Designing an antibody Fv against a helix-hairpin-helix protein

The target was a helix-hairpin-helix domain-containing protein from Verrucomicrobiaceae, possibly just one domain of it.

Target sequence: MIVTGESALYHRQPAEQAGPGRIDINFGSQQELESLPGIGPVLAKAIMAARPFSSVEDLVRVRGVGSTQVEKLRPLIKAGRGRRSVDLR

Starting heavy (HC) and light (LC) chains, each numbered sequentially: VH: EVQLVQSGAEVKKPGESLRISCKGSGYTFTFHKDEWVRQMPGKGLEWMGDIFSELSITNYSPSFQGHVTISADKSISTAYLQWSSLKASDTAMYYCARFPIEGALGLEYWGQGTLVTVSS VL: DIVMTQTPLSLPVTPGEPASISCKSSQSVVESDDSNSPITWYLQKPGQSPQLLIYWADIRASGVPDRFSGSGSGTDFTLKISRVEAEDVGVYYCQNFWPYSRTFGQGTKLEIK

The predicted pose of the binder on its target:
């Protein structure tokens, strides 16, 4: 199946402003990760490089993210199983 | 169509160097990892290591650490696997695989394989 | 490293019958009981590159028929084929999809008998 990447790039989900959406640390874009407190561009890319995360607690694997920061982020994030772009068509 | 195309089969002698390649096409990559997998004749799949080309971060299986070099050229969507000195035991099929790191889906895309034969 | 152990290593099946393949990890692949298990399954058909079947232990990849299903948690994972077809012949691999070391099982060769 070859259409998954194209859908993710051109028809990216618009920034969802409604609801109690947590940012998915396995699926979220670099820009979504950067919206988190204390998460700049370098750290956002480091988070992406350490995917997949089985739980939000696993963020401590990322250099620069300690357990205290994970607790601050916990209400803002989730570690989902992602969504294939093909499923969004 | 997303495709990973690997460089052609190689016949080499022990002690020679070699670099094989894996070029992706068919979509615009945002972020992904490239992985190399060895399959010795008649044997199973062995994970060798990967690279996140955006940050040039590599991870190696302990069995391959120091024996191969994984690298990439992001500008041409190409990953490389390199030996400085081949051994007869390096005779195998080598696959590259690629996965987008948005969504953590597993090794979704695979190259066709590169057969490397090392014999004296 | 986490060792992934598959059973059986050879699986002859009559067409139309179910098949089941076990994959056990030497230790848990997650830190907590409510974590998602990063276990993937692949099929390598004769003469072909491997292809992704299942990710996150139980999610079918795009284009994979619904006769394939995955399950399991902790250290025990299973791939099931509800009705084997001739096109299902090949070697099945499980893989621990940990970001720093992604070990494969030994493979299970499925054959039509």
């Amino acid at each position: 199946m070859i259409v998954t990447g194209e859908s993710a790039l051109y028809h990216r989900q618009p920034a969802e402003q409604a609801g109690p959406g947590r940012i998915d640390i396995n699926f979220g874009s670099q820009q979504e990760l950067e919206s988190l407190p204390g998460i700049g561009p370098v750290l956002a890319k480091a988070i992406m490089a350490a995917r997949p995360f089985s739980s939000v607690e696993d963020l401590v694997r990322v250099r620069g993210v300690g357990s205290t920061q994970v607790e601050k982020l916990r209400p803002l994030i989730k570690a989902g199983r992602g969504r294939r772009s093909v499923d969004l068509r | 169509e997303v495709q990973l195309v690997q460089s052609g089969a190689e016949v080499k002698k022990p002690g020679e160097s070699l670099r094989i390649s894996c070029k992706g096409s068919g979509y615009t990559f945002t972020f992904h990892k490239d992985e190399w997998v060895r399959q010795m004749p008649g044997k199973g799949l062995e994970w060798m290591g990967d690279i996140f080309s955006e940050l040039s971060i590599t991870n190696y299986s302990p069995s391959f650490q120091g024996h191969v070099t994984i690298s990439a050229d992001k500008s041409i969507s190409t990953a490389y696997l390199q030996w400085s000195s081949l051994k007869a035991s390096d005779t195998a099929m080598y696959y590259c695989a690629r996965f987008p790191i948005e969504g953590a889906l597993g090794l979704e895309y695979w190259g066709q394989g590169t057969l490397v034969t090392v014999s004296s | 490293d986490i060792v992934m152990t598959q059973t059986p290593l050879s699986l002859p099946v009559t067409p139309g019958e179910p098949a089941s393949i076990s994959c056990k990890s030497s230790q848990s692949v997650v830190e907590s009981d409510d974590s998602n298990s990063p276990i993937t399954w692949y099929l390598q058909k004769p003469g072909q590159s491997p292809q992704l079947l299942i990710y996150w232990a139980d999610i079918r990849a795009s284009g994979v028929p619904d006769r394939f299903s995955g399950s399991g948690s902790g250290t025990d994972f299973t791939l099931k084929i509800s009705r084997v077809e001739a096109e299902d012949v090949g070697v099945y691999y499980c893989q621990n999809f940990w970001p720093y070391s992604r070990t494969f099982g030994q493979g299970t060769k499925l054959e039509i008998k």

All structures and effects described here were computed, not measured by experiment.

Step 1. The starting design, as the first template, received HC E108L and LC S35T. HC E108 had no steady target contact, while LC S35 lay against target S54. When it came to this pair, predicted binding got worse, and the template stayed. The binder shifted, but the threonine still met target S54 and the leucine found no partner, so the contacts did not explain the loss.

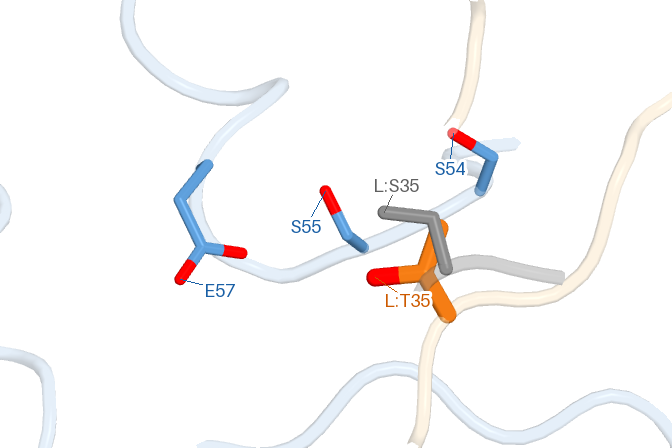
LC S35T near target S54, S55 and E57, with the old side chain gray, the new one orange and target residues blue. Here and below, any dashes link polar atoms that lie close in one sampled model; the text counts only contacts that most of the models share.

Step 2. HC K33N replaced a lysine hydrogen-bonded to the target A49 backbone, and LC D58W replaced an aspartate salt-bridged to target R81. Following these changes, the modelled complex was far less stable, and both were dropped. The tryptophan rested on target R81 and R84, but the asparagine only grazed target A49, probably being too short for the lysine's bond. Either change could have been responsible.

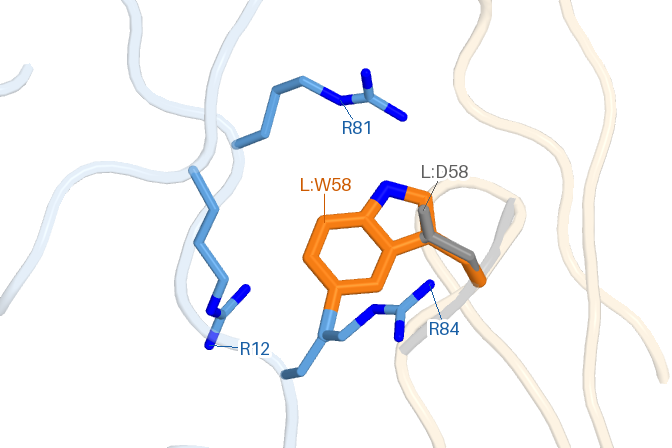
LC D58W with target R81 and R84, the old binder overlaid on the new pose.

Step 3. Next came LC S35D and LC W56Y. The serine touched target S54, and the tryptophan lay against target P52 and R81, hydrogen-bonding with the latter. Once these were introduced, the predicted interaction weakened, leaving the template in place. The aspartate merely brushed target R81, and the tyrosine met target F27 instead. The smaller ring may have been unable to span both of the tryptophan's partners.

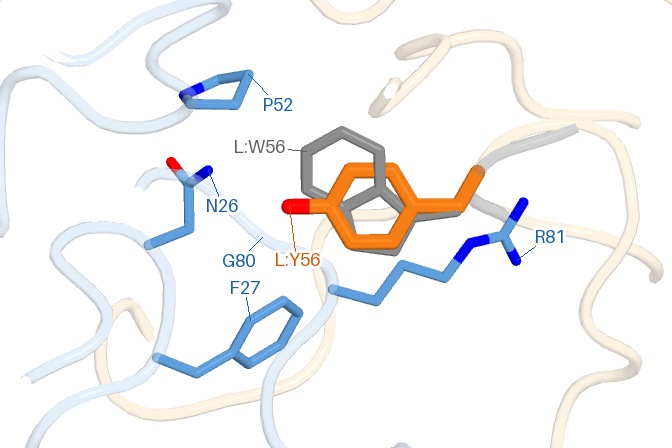
LC W56Y with target F27, P52 and R81, the old binder overlaid on the new pose.

Step 4. LC N36Q and LC I59V altered two neighbours of target R81; the asparagine also hydrogen-bonded to target S54 and A79. With this pair, expected binding got worse, and neither was kept. The glutamine still touched target R81 but made none of those bonds, while the shorter valine lost contact. Both plausibly loosened the hold on this target loop.

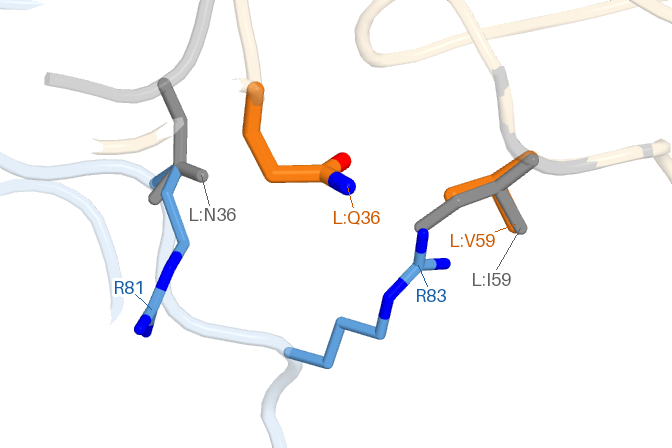
LC N36Q and I59V with target R81 and R83, the old binder overlaid on the new pose.

Step 5. HC I101L and HC E102R lay in the third HC loop. The isoleucine touched target M48, and the glutamate only skimmed target N26, F27, M48 and R51. Following these changes, the modelled complex was more stable and became the template. The leucine kept target M48 and bonded through its backbone to target R51. The arginine hydrogen-bonded to the target F27 backbone and lay along target G28, S29 and M48. Its reach and hydrogen-bond donors probably suited that loop, although the two changes shared the credit.

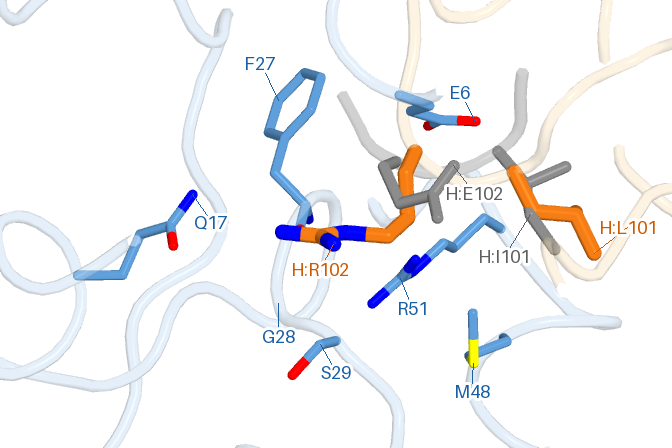
HC I101L and E102R with target F27, G28, S29, M48 and R51.

Step 6. This step combined LC N36D and LC P38L. The asparagine now hydrogen-bonded to target S54 and R81, and the proline lightly touched target P52 and S54. Once both were introduced, the predicted interaction weakened greatly, so the template stood. The aspartate formed a salt bridge with target R81, and the leucine settled against target P52 and S54. However, the binder moved and LC W56 left target P52, suggesting that the surrounding loops did not accommodate these local gains.

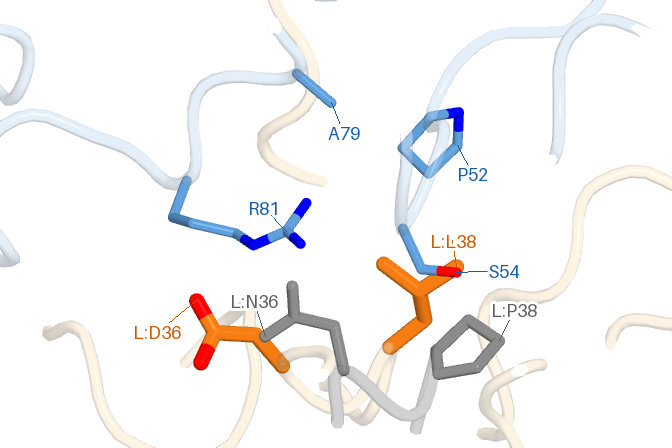
LC N36D and P38L with target P52, S54, A79 and R81.

Step 7. HC L105H replaced a leucine resting on target N26 and P52, while LC D58Y replaced the acid paired with target R81. For this combination, computed binding got much worse, and it was discarded. The histidine met target F27 instead, and the tyrosine hydrogen-bonded to target R81. A polar ring may have been a poor partner for the nonpolar target P52.

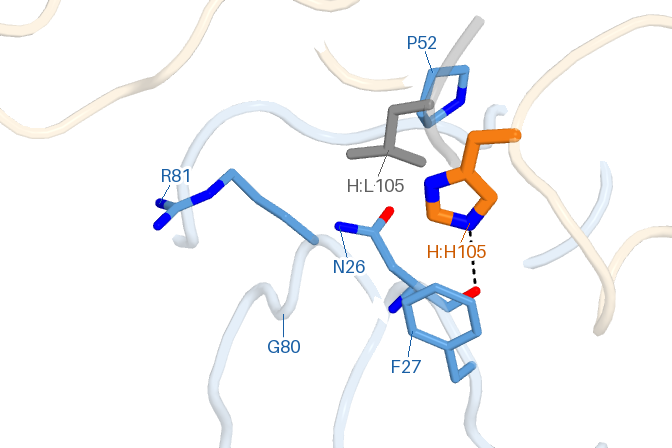
HC L105H with target N26, F27 and P52.

Step 8. HC L105N changed the same leucine, alongside LC R102H at an arginine that grazed target R51. Following these changes, the modelled complex was far less stable, and the template remained. The asparagine scarcely reached target F27, the histidine had no steady partner, and HC R102 lost its bond to target F27. This again hinted that HC position 105 needed a hydrophobic side chain.

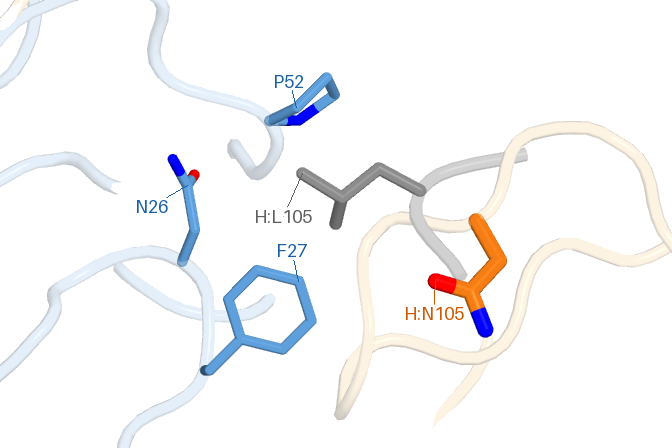
HC L105N with target N26, F27 and P52.

Step 9. HC L101Y and LC P99M came next. The leucine touched target M48 and bonded to target R51, while the proline nestled against target A50, R51, P52 and R61. Once these were introduced, the predicted interaction weakened sharply, and neither was retained. The tyrosine kept target M48 but lost the bond, and the methionine engaged target D58 and R61. The proline's compact, rigid ring may have fitted its site better than a flexible chain.

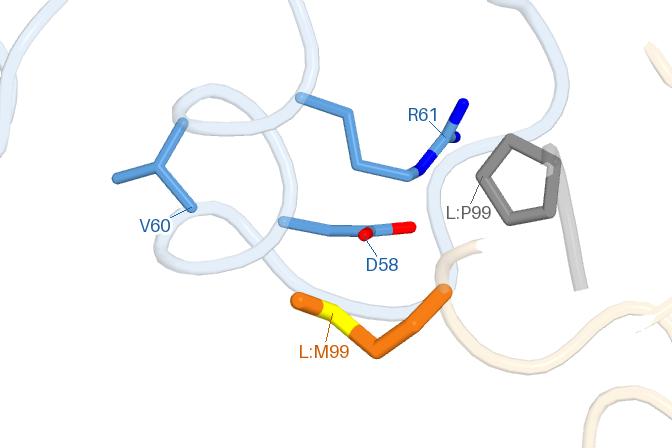
LC P99M with target D58, V60 and R61, the old binder overlaid on the new pose.

Step 10. HC L101I restored the starting residue at the contact with target M48 and R51, and LC Y55N replaced a framework tyrosine brushing target R81 and G82. Here, expected binding got much worse, so the template stayed. Neither new residue held a steady contact, and HC F52 and L55 slipped off target K45 and A46. Isoleucine branches nearer the backbone and may have seated the loop differently, but the tyrosine's removal could also have mattered.

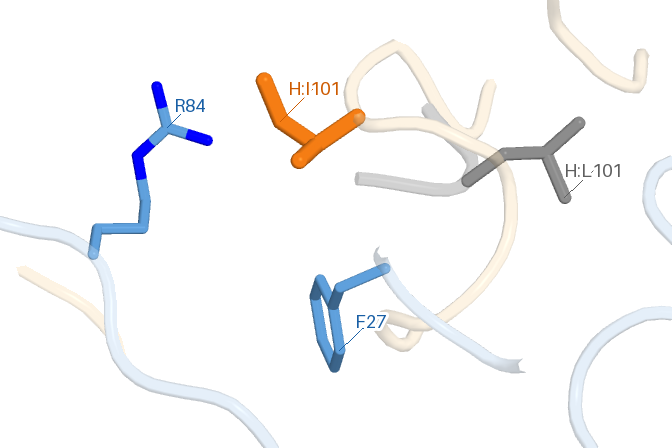
HC L101I with target F27 and R84, the old binder overlaid on the new pose.

Step 11. LC P38W replaced the proline skimming target P52 and S54, and LC S62A replaced a serine grazing target R84. Following this pair, the modelled complex was far less stable and was set aside. The tryptophan covered target P52, F53 and S54, and the alanine brushed target S85, but HC R102 came away from target F27, G28 and S29. The large ring probably pushed the binder out of position.

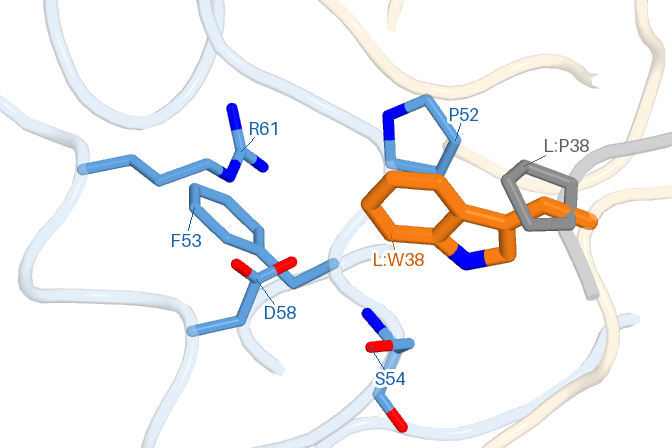
LC P38W with target P52, F53 and S54.

Step 12. HC L105K, LC V30I, LC S62G and LC P99V went in together. The old residues touched, respectively, target N26 and P52, target S54, target R84 (faintly), and target A50 to P52 plus R61. Once all were introduced, the predicted interaction weakened greatly, and the template was unchanged. Only the new valine kept a steady contact, with target A50. Lost packing around target P52 was a likely cause, though no single change could be blamed.

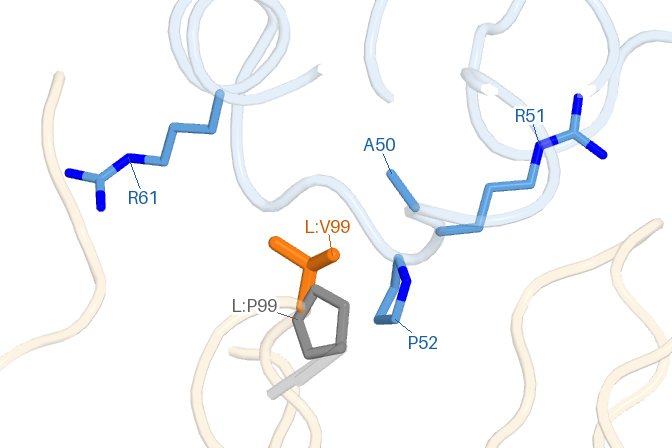
LC P99V with target A50, R51, P52 and R61.

Step 13. HC L105F and LC E31L joined LC N36D and P38L, the pair from step 6. The leucine touched target N26 and P52, the glutamate had no steady partner, the asparagine bonded to target S54 and R81, and the proline skimmed target P52 and S54. When it came to this set, predicted binding got better, and all four entered the template.

HC F105 lay against target N26, R51 and P52, LC L31 against target S54 and G80, and LC L38 against target P52, while LC D36 salt-bridged target R81. New backbone-to-backbone bonds joined HC G103 to target N26 and LC S32 to target S54. The added hydrophobic packing presumably supported a pose in which the earlier pair fitted.

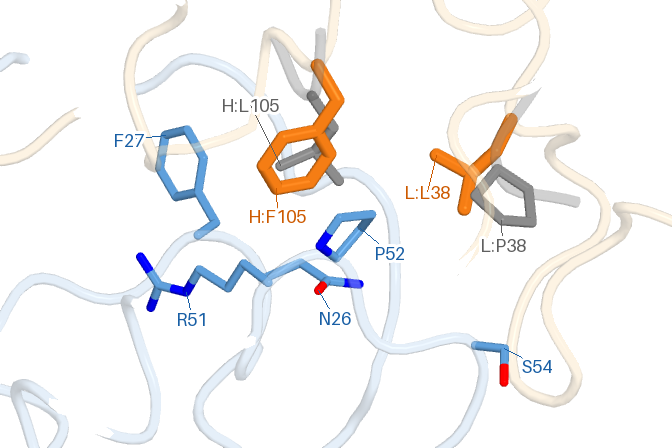
HC L105F and LC P38L with target N26, R51, P52 and S54.

Step 14. HC R102L and G103Q altered the residues bonded to the backbones of target F27 and N26. LC L31Y and D36Q altered the contact with target S54 and G80 and a salt bridge to target R81. Following these changes, the modelled complex was far less stable, and none was kept. Both HC bonds and the salt bridge vanished, and the tyrosine moved to target E57 and D58, although LC Q36 gained a backbone bond to target S54. Leucine cannot donate arginine's side-chain hydrogen bonds, and glycine may have allowed the close approach to target N26.

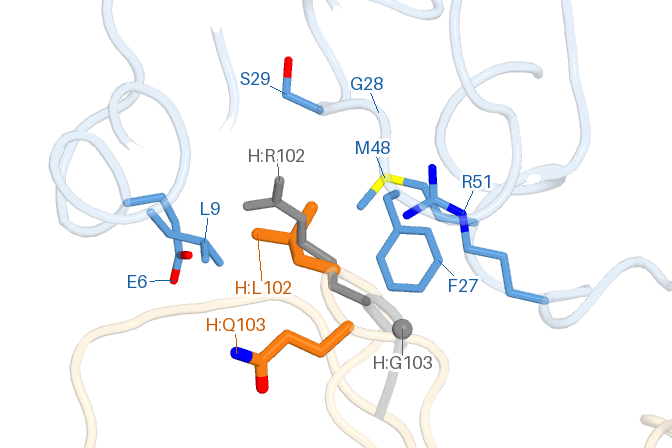
HC R102L and G103Q with target E6, F27, S29 and M48.

Step 15. HC A104E and HC E108D changed two residues without steady target contacts. Once they were introduced, the predicted interaction strengthened, giving a new template. Neither new residue held the target either. HC I57, F99 and L101 gained contacts with target A46, P52 and M48, respectively, while HC F31 lost its own. The benefit was presumably indirect, perhaps through loop shape or charge.

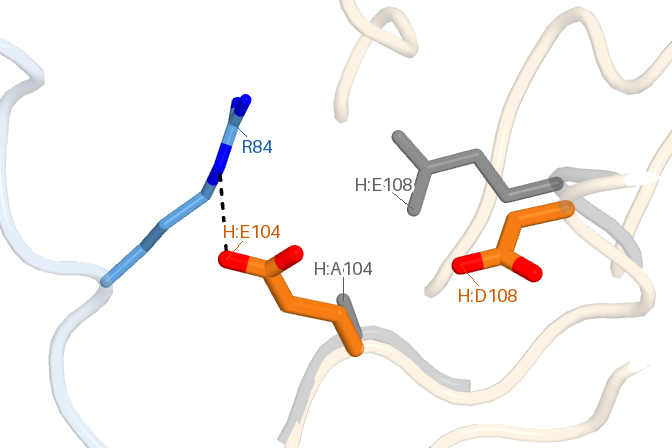
HC A104E and E108D with target R84.

Step 16. LC S32R replaced a serine that touched target S55 and bonded backbone to backbone with target S54, while LC D58F replaced an acid salt-bridged to target R81. With these changes, expected binding stayed about where it was, and the template was retained. The arginine kept both contacts, as main-chain bonds need no particular side chain. The phenylalanine lay against target R81, perhaps compensating for the lost salt bridge.

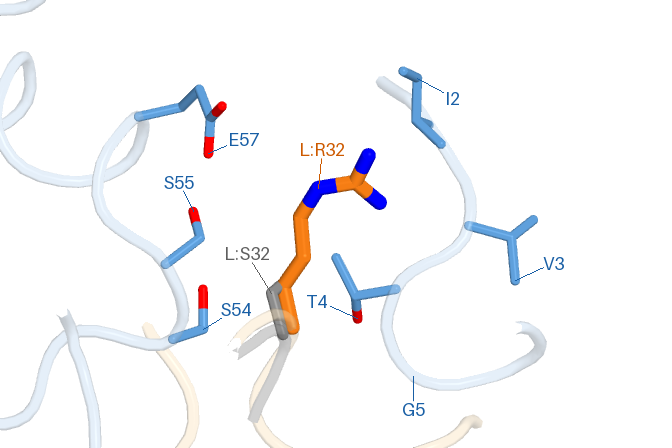
LC S32R with target S54 and S55, the old binder overlaid on the new pose.

Step 17. HC L55I changed a leucine spanning target V42, K45 and A46, and LC R102L changed an arginine brushing target R51 and P52. Following this pair, the modelled complex was less stable, and the template stood. The isoleucine kept target K45 and A46 but missed V42, and the new leucine had no steady contact. The original leucine's shape may have covered this target helix better.

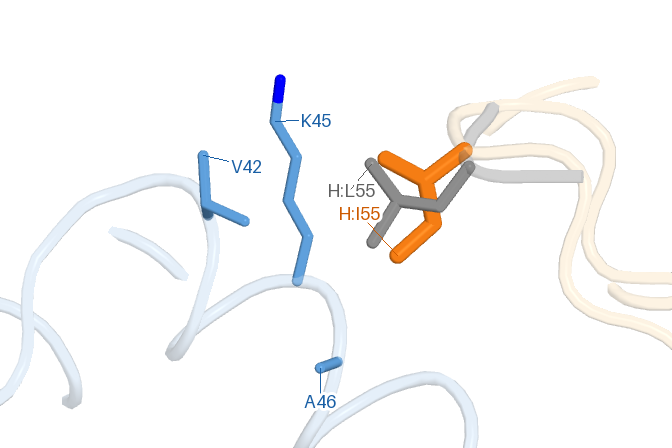
HC L55I with target V42, K45 and A46.

The best design was the template from step 15, predicted to bind far better than the start. It carried HC I101L, E102R, A104E, L105F and E108D, with LC E31L, N36D and P38L.

Final sequences: VH: EVQLVQSGAEVKKPGESLRISCKGSGYTFTFHKDEWVRQMPGKGLEWMGDIFSELSITNYSPSFQGHVTISADKSISTAYLQWSSLKASDTAMYYCARFPLRGEFGLDYWGQGTLVTVSS VL: DIVMTQTPLSLPVTPGEPASISCKSSQSVVLSDDSDSLITWYLQKPGQSPQLLIYWADIRASGVPDRFSGSGSGTDFTLKISRVEAEDVGVYYCQNFWPYSRTFGQGTKLEIK

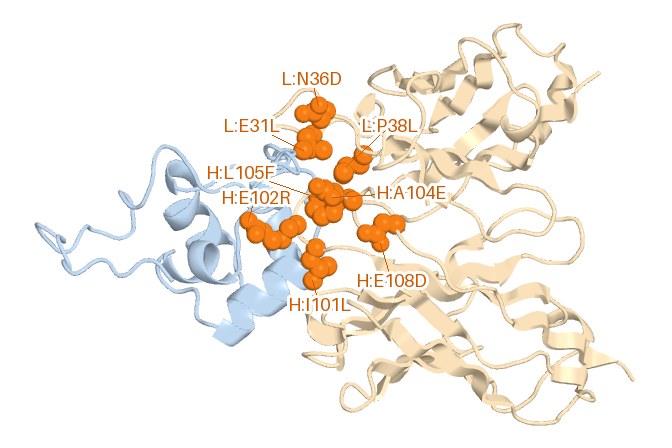
The final complex, with the target pale blue, the binder pale orange and the changed side chains as orange spheres.

The predictions favored hydrophobic cover for target P52, supplied by HC F99 and F105 and LC L38 and F97. On the target helix from V42 to A49, they favored leucines at HC 55 and 101, with HC E54 pairing with target K45 and HC K33 reaching the target A49 backbone. The target's loops were best met by hydrogen bonds, from HC R102 to target F27, HC G103 to target N26 and LC S32 to target S54, with LC L31 packing alongside. Target R81 took the acids LC D36 and D58 and packing from LC W56 and I59, although phenylalanine at LC 58 appeared tolerable. LC P99 and Y100 covered target R61.

The predictions disfavored designs with polar or charged residues at HC 105, tryptophan at LC 38, or replacements for LC W56, LC P99 or the HC R102 and G103 pair. Because changes always came in groups, these preferences remained inferences, and the pair LC N36D and P38L was favored only in the company of HC L105F and LC E31L.